User: The surface of prefoldin subunit alpha that this antibody Fv covers is mostly helical, with a short stretch of strand beside it. Here are the chains, each numbered sequentially from its first residue.
Target sequence: MSYSLYQFNGFGELLKYLDSQIESLQKTLEQLEQRYEAVKVRAEKMREIERVLEELMGEKLSPLNEVDYMGLKLVINARAIDELAVLEETIESQRDILDSLVNVRDAIQKLSEHLQGYDGIPILVQLVNGVPVRILLKETE
Starting design: VH: EVQLQQSGAELVKPGASVKLSCTASGFTSTDYKFHWVKQRPEQGLEWIGRILTFNGYTKYDPKFQGKATITADTSSNAAYLQLSSLTSEDTAVYFCARGDSKSAYWGQGTLVTVSS VL: DIVLTQSPASLAVSLGQRATISCRASESALYYGFIYLHWYQQKPGQPPKLLIYRADYLESGIPTRFSGSGSRTDFTLTINPVEADDVATYYCQQSVRGLSAFGGGTKLEIK

Structure prediction before any mutation:
């Protein structure tokens, strides 16, 4: 979990920042999906071979060669299916962040339409994993 | 080892509210999703919703909009299900589950009984 | 709204025979290259237990007599050969775009 505290000069600057982050994340997801598809082809081929061998040998092949070193997981001789599992987890997490960003961005857009007196006034925004969770609106006299 | 510990059975009156808890241990990441699933006596599984623990973002099945509220506490690695305006239709076992797109880890369930 | 239709609602199969359970999704389970369709086993008084994930991947510790197949909207769980320990209710689940749904369940009994 990663906390950040940024200052923006009004809601306009915040929305511009969020739109940039959304675009960047969409691009990252496209690249991850392309990698996933390429790895999936190799994984399906290897899985078919593994099924045949497991039938011939009468036992399950070891599906994961992973060791834990001080909380760091090391996957030894990683196979296409091991890479696929990690890609799926990564993509799912990034999709959840993107969905959250889009939802929060739209809420902030609506809020800004009702708080036009804050244009150009500094606001503090707390983000968790890059998603706004708290906006500090300074007192006005 | 990974475990999900759910709070104990609840006996509540119609119209009341109840808050159920689910605490995770043995996980290496606090960014896991918590899912809540309802199962009425001798009925199927119904997905209620899920929460992302890192930002509190929730999604619900439309059927449970207004009935269920899911929250989380990242410091205790826990998720909560609050059910409001209870009726006899809310009598069920409520499971929490955790995992990415698949629910590999399940709690033992919490029985909620709504009786007059 | 995701709707999953399982068939049959109940199934009686002799020991050693094949059981076939179908799940049809109202929306494609394919989302950005991934198939988000999973199968669970539930015995009375127990939480569900994951059997098959992403349509055809066998969860660790699950016997190879369980298998899954299918694509997009049409999915099948196969148990072959059926053993006495397989008496349970089986559910499919789809999760797409942060939303999830379960099928209505299929109760498996031994003849």
């Amino acid at each position: 979990m990663s906390y950040s505290l940024y200052q923006f000069n009004g809601f306009g600057e915040l929305l511009k920042y969020l739109d940039s982050q959304i675009e960047s994340l969409q691009k990252t997801l496209e690249q991850l999906e392309q990698r996933y598809e390429a790895v999936k082809v190799r994984a399906e081929k290897m899985r078919e071979i593994e099924r045949v061998l497991e039938e011939l040998m009468g036992e399950k092949l070891s599906p994961l060669n992973e060791v834990d070193y001080m909380g760091l997981k090391l996957v030894i001789n990683a196979r296409a299916i091991d890479e696929l599992a990690v890609l799926e987890e990564t993509i799912e997490s990034q999709r959840d962040i993107l969905d959250s960003l889009v939802n929060v961005r739209d809420a902030i857009q609506k809020l800004s339409e009702h708080l036009q007196g804050y244009d150009g006034i500094p606001i503090l925004v707390q983000l968790v994993n890059g998603v706004p969770v708290r906006i500090l609106l300074k007192e006005t006299e | 080892e990974v475990q999900l510990q759910q709070s104990g059975a609840e006996l509540v009156k119609p119209g009341a509210s109840v808050k159920l808890s689910c605490t995770a241990s043995g996980f290496t990441s606090t960014d896991y999703k918590f899912h809540w699933v309802k199962q009425r006596p001798e009925q199927g599984l119904e997905w209620i919703g899920r929460i992302l623990t890192f930002n509190g973002y929730t999604k619900y099945d439309p059927k449970f909009q207004g009935k269920a509220t899911i929250t989380a506490d990242t410091s205790s690695n826990a998720a909560y299900l609050q059910l409001s305006s209870l009726t006899s239709e809310d009598t069920a076992v409520y499971f929490c589950a955790r995992g990415d797109s698949k629910s590999a880890y399940w709690g033992q369930g919490t029985l909620v009984t709504v009786s007059s | 709204d995701i709707v999953l239709t399982q068939s049959p609602a109940s199934l009686a199969v002799s020991l050693g025979q094949r059981a076939t359970i179908s799940c049809r999704a109202s929306e494609s389970a394919l989302y950005y290259g991934f198939i988000y369709l999973h199968w669970y086993q539930q015995k009375p008084g127990q939480p569900p237990k994951l059997l098959i994930y992403r349509a055809d991947y066998l969860e660790s510790g699950i016997p190879t007599r369980f298998s899954g197949s299918g694509s997009r909207t049409d999915f099948t769980l196969t148990i072959n050969p059926v053993e006495a320990d397989d008496v349970a209710t089986y559910y499919c689940q789809q999760s797409v775009r942060g939303l999830s749904a379960f099928g209505g369940g299929t109760k498996l009994e031994i003849k």
What does that surface offer a binder?

Model: Mainly negative charge. Target residues E30, E33, E88, E89, E92, D96 and D99 all lie on helices there, with R95 as a positive exception. I91, I97 and V104 add greasy spots, and V128, V131 and V133 line the strand. Nothing here is measured in a laboratory: both the structures and the effects on binding are computational predictions. The starting design has no reliable modelled pose, so its early contacts are uncertain.

User: The first step is D31Y in VH. What does D31 do, and what does the replacement change?

Model: D31 sits in CDR-H1, and the model places it too unsurely to assign it a contact. D31Y is predicted to leave binding about unchanged, so the working design keeps D31. Y31 is no better placed, and the contacts offer no explanation.

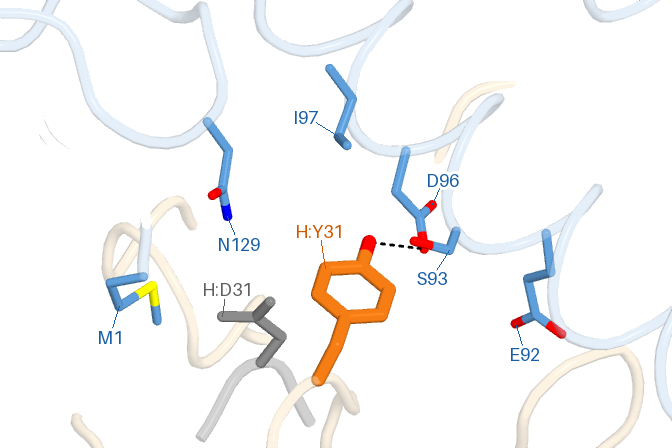
VH D31Y in CDR-H1, old side chain gray and new one orange, with target residues M1, E92, S93, D96, I97 and N129 in blue. Dashes in these pictures mark polar contacts in a single prediction; the text counts only contacts that most of the models share.

User: Next is L30Y in VL. Where does L30 sit?

Model: In CDR-L1, again without a dependable position in the model. The replacement is predicted to boost binding, and Y30 joins the working design. Y30 makes only a marginal contact with target E37. Tyrosine can form a hydrogen bond where leucine cannot, which may suit an acidic surface, but so slight a contact is thin evidence.

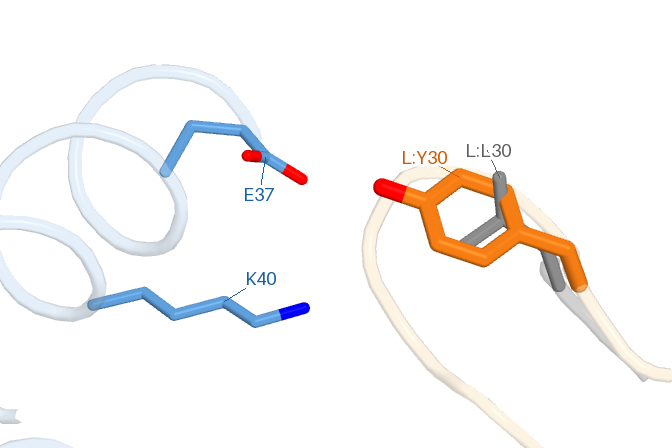
VL L30Y in CDR-L1, with target residues E37 and K40.

User: Now Y32N in VH. What is at stake?

Model: Y32, in CDR-H1, hydrogen-bonds to target D96 and packs against it. With asparagine there, the design is expected to be a weaker binder, so Y32 stays. N32 has no trustworthy placement. Asparagine is polar too, so the likelier loss is the bulk of the aromatic ring.

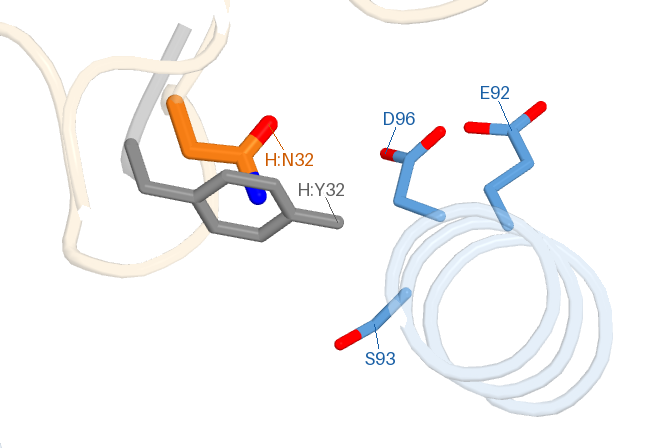
VH Y32N in CDR-H1, with target residues E92, S93 and D96.

User: The next step is K59H in VH. What does K59 hold on to?

Model: K59 is in CDR-H2 and forms a salt bridge with target D99. K59H is computed to be strongly unfavorable, and the working design keeps its lysine. The model no longer places this residue with confidence. Histidine is shorter and mostly uncharged at neutral pH, so it is probably a poor substitute for lysine beside an aspartate.

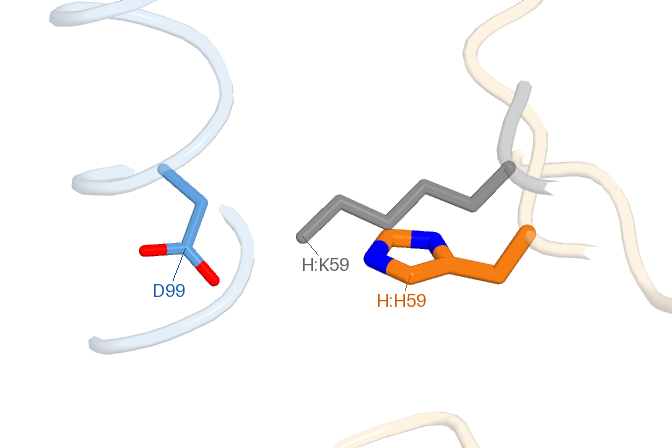
VH K59H in CDR-H2, with target residue D99.

User: This step makes three replacements together: L52V in VH, with G33E and Y57F in VL. What do the old residues touch?

Model: L52, in CDR-H2, packs on target D96. G33, in CDR-L1, lightly contacts Y36, E37 and K40, and VL Y57, in CDR-L2, packs against R47. Together the replacements are predicted to diminish binding by a large margin, and none is kept. All three new residues lack a reliable pose. G33E brings a negative charge close to target E37, a plausible problem, but the step cannot say which replacement does the harm.

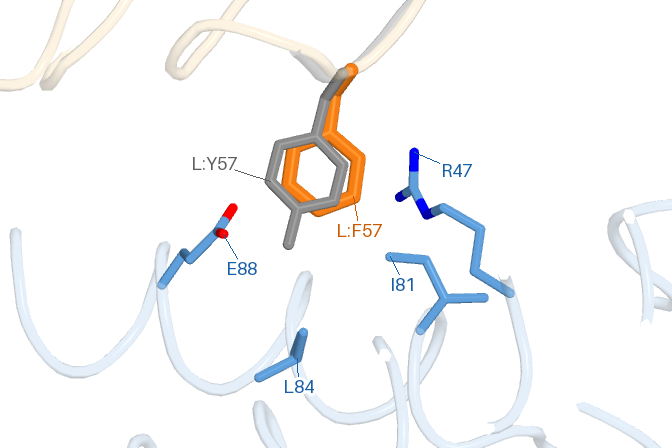
VL Y57F, laid onto the earlier design's pose, with target residues R47, I81, L84 and E88.

User: Another triple: Y32V and F54M in VH, plus Y31I in VL. What are the starting contacts?

Model: Y32 has its hydrogen bond and packing on D96. F54, in CDR-H2, packs on target M1, V128, N129 and V131, while VL Y31, in CDR-L1, packs on R95. The combination is expected to be a weaker binder, and the working design stays as it is. V32 finds no lasting contact, M54 moves to I97, and I31 only grazes R95. The whole pose shifts, and a new salt bridge from VH K33 to E92 does not rescue it. Valine cannot replace the hydrogen bond of Y32, which agrees with the Y32N result, but the three effects remain entangled.

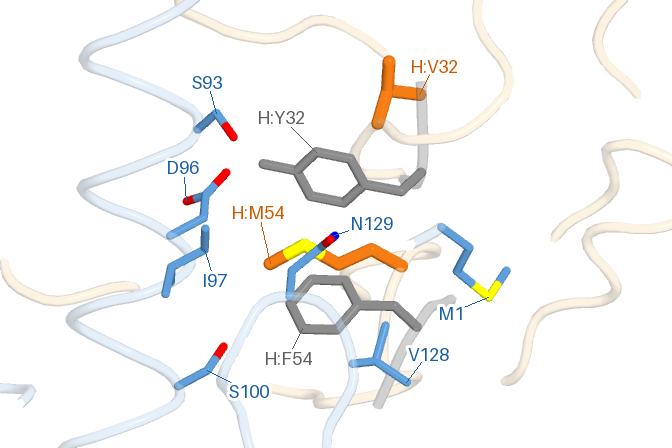
VH Y32V and F54M, with target residues M1, S93, D96, I97, S100, V128 and N129.

User: Then F34L in VL. What surrounds F34?

Model: F34, in CDR-L1, packs on target Y36, E88, I91 and E92. The replacement is computed to be neutral, and F34 is retained. L34 still packs on Y36 and I91 but leaves the two glutamates. Leucine is also hydrophobic, which is probably enough here. Elsewhere VH K33 gains a salt bridge with E92 while K59 loses the one with D99.

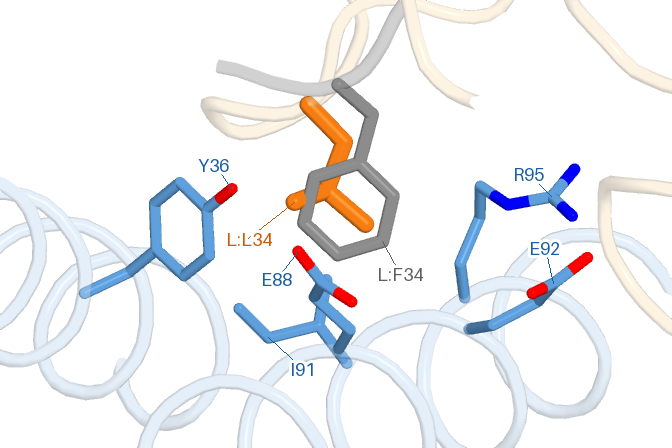
VL F34L in CDR-L1, with target residues Y36, E88, I91, E92 and R95.

User: The next step combines G99L and D100T in VH with G33A in VL. What do those positions do beforehand?

Model: G99, in CDR-H3, has no lasting contact. Its neighbor D100 slightly touches target E89 and E92, and VL G33 has its light contacts with Y36, E37 and K40. The trio is predicted to boost binding, and all three replacements enter the working design. L99 still touches nothing steadily and T100 only brushes E92, but A33 packs on E33 and Y36, and its backbone hydrogen-bonds to E33. The pose shifts too: VH K33 pairs with E92, F54 moves from V131 to I97, and K59 gives up its salt bridge with D99. Removing the negative charge of D100 near two glutamates may help, though no single replacement can be credited.

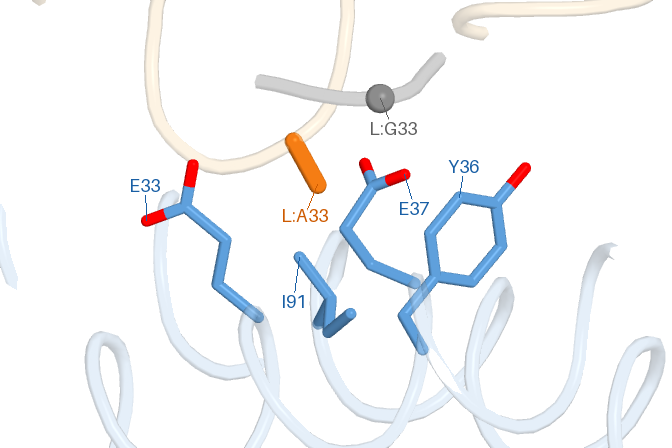
VL G33A in CDR-L1, with target residues E33, Y36, E37 and I91.

User: Now Y36D in VL. What is the tyrosine's role?

Model: VL Y36, in CDR-L1, hydrogen-bonds to target R95 and packs on it. With aspartate, the design is expected to be a stronger binder, and D36 is carried forward. D36 forms a salt bridge with R95. Opposite charges offer a likely reason, even though VH S101 loses its hydrogen bond to E92.

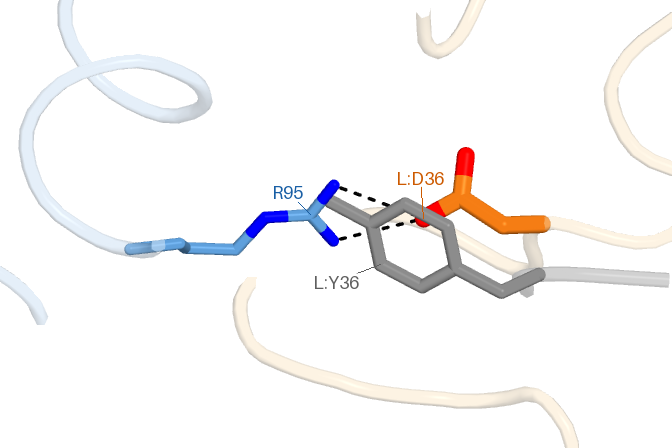
VL Y36D in CDR-L1, with target residue R95.

User: Next, A33M in VL. What does A33 contribute by now?

Model: Its backbone hydrogen-bonds to target E33, and it packs on E33, Y36 and I91. A33M is computed to be unfavorable, so alanine stays. M33 still packs on E33 and Y36, but the backbone hydrogen bond and the contact with I91 are gone. The longer side chain probably fits less well in this close spot.

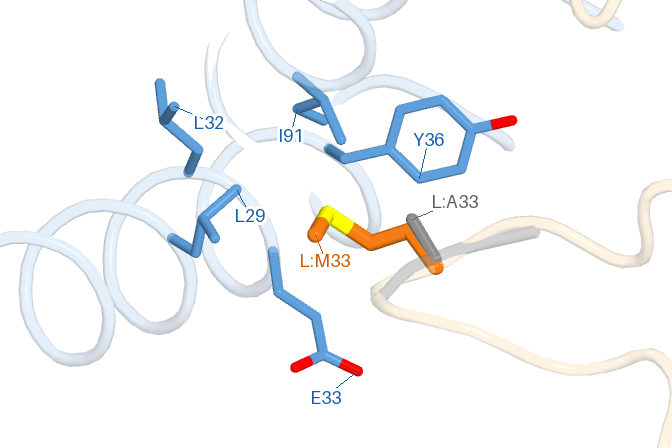
VL A33M in CDR-L1, with target residues L29, L32, E33, Y36 and I91.

User: And L52R in VH, which puts a positive charge beside acidic residues?

Model: L52 packs on target D96. The replacement is predicted to diminish binding, and the working design keeps leucine. R52 does form salt bridges with D96 and D99. But Y32 loses its hydrogen bonds to D96 and to the backbone of S93, as well as its packing on S93. The larger, charged side chain probably disturbs contacts that matter more than the ones it gains.

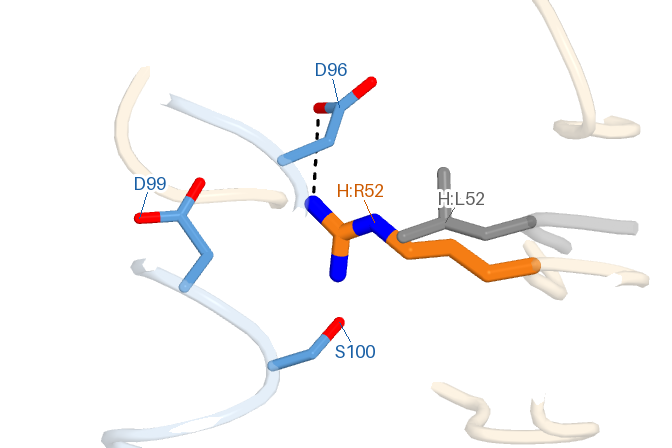
VH L52R in CDR-H2, with target residues D96, D99 and S100.

User: The next step is Y31H in VL. What does Y31 do?

Model: Its backbone hydrogen-bonds to target R95, while its side chain packs on R95 and hydrogen-bonds to D99. Y31H is expected to bind about as well, and Y31 remains. H31 keeps just the backbone hydrogen bond. That bond does not depend on the side chain, which may be why the swap is tolerated.

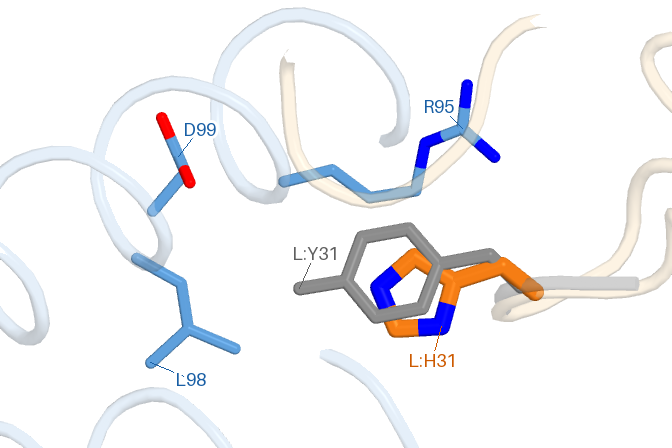
VL Y31H in CDR-L1, with target residues R95, L98 and D99.

User: What about D36E in VL?

Model: D36 holds its salt bridge with target R95. Predicted binding is essentially the same with glutamate, so D36 stays. E36 keeps the salt bridge and also packs on R95. Both side chains are negative, and charge is probably what counts most here.

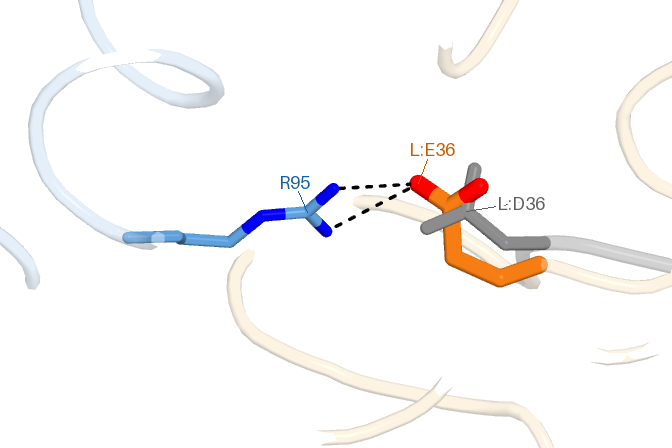
VL D36E in CDR-L1, with target residue R95.

User: And Y57S in VL?

Model: In the current pose, VL Y57 makes only faint contact with target K40 and E44. The replacement is computed to make no real difference, and tyrosine is kept. S57 touches nothing steadily. With so little contact to lose, a small side chain probably costs little.

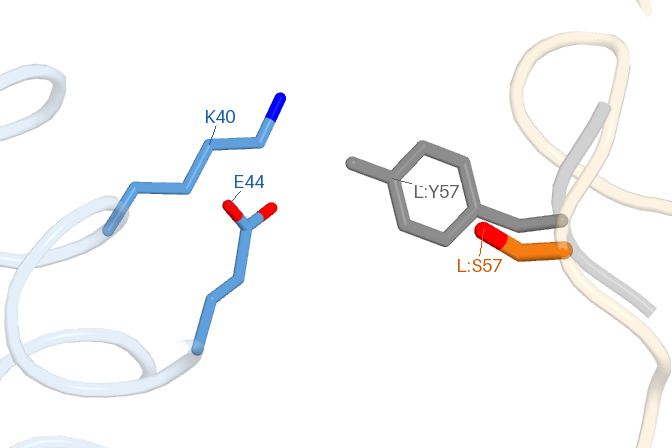
VL Y57S in CDR-L2, with target residues K40 and E44.

User: Then Y57F, this time in VH. What does that tyrosine touch?

Model: VH Y57, in CDR-H2, packs on target S100, V104 and V131, and its side chain hydrogen-bonds to the backbone of P132. Y57F is predicted to leave binding about level, so Y57 stays. F57 loses the hydrogen bond but keeps all the packing and adds V133. The aromatic ring probably does most of the work.

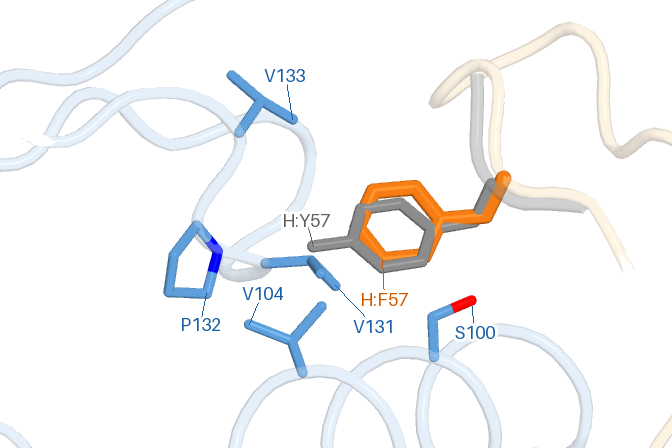
VH Y57F in CDR-H2, with target residues S100, V104, V131, P132 and V133.

User: Which design ends up on top?

Model: The one carrying L30Y, G33A and Y36D in VL, with G99L and D100T in VH.
Final design: VH: EVQLQQSGAELVKPGASVKLSCTASGFTSTDYKFHWVKQRPEQGLEWIGRILTFNGYTKYDPKFQGKATITADTSSNAAYLQLSSLTSEDTAVYFCARLTSKSAYWGQGTLVTVSS VL: DIVLTQSPASLAVSLGQRATISCRASESAYYYAFIDLHWYQQKPGQPPKLLIYRADYLESGIPTRFSGSGSRTDFTLTINPVEADDVATYYCQQSVRGLSAFGGGTKLEIK
It is expected to be a far stronger binder than the start, with moderate confidence in its modelled interface. There, VL Y30 hydrogen-bonds to target E33, VH K33 forms salt bridges with E92 and D96, and both VH K102 and VL R54 pair with E88.

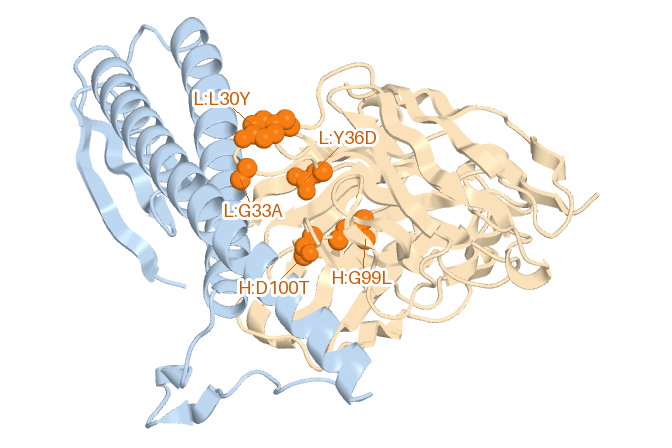
The whole final complex, target pale blue and binder pale orange, with the side chains that differ from the start as orange spheres.

User: So what does this target want from a binder?

Model: The predictions favor a binder that answers charge with charge and keeps its well-packed residues. In VH, position 32 wants tyrosine: asparagine alone is unfavorable, and valine fails within a triple. Position 52 favors leucine over arginine, and valine there appears only in a failed combination. Position 59 wants lysine rather than histidine, although that test precedes the shift in pose, and K59 now hydrogen-bonds to N103. Position 57 needs an aromatic ring, with or without the hydroxyl.

In VL, position 36 favors a negative side chain facing R95, either aspartate or glutamate. Position 33 favors small alanine over methionine, while alanine's gain over glycine comes only in a combination. Position 34 accepts phenylalanine or leucine, position 30 favors tyrosine over leucine, and positions 31 and 57 are more forgiving.

The things to avoid are bulk at VL position 33, losing the lysine at VH position 59, and adding a salt bridge that costs Y32 its contacts. Extra negative charge near the target's glutamates also looks risky, but only combined replacements hint at that. The basic residues K33, K102 and R54 suit the acidic helices in the model, though no step tests them.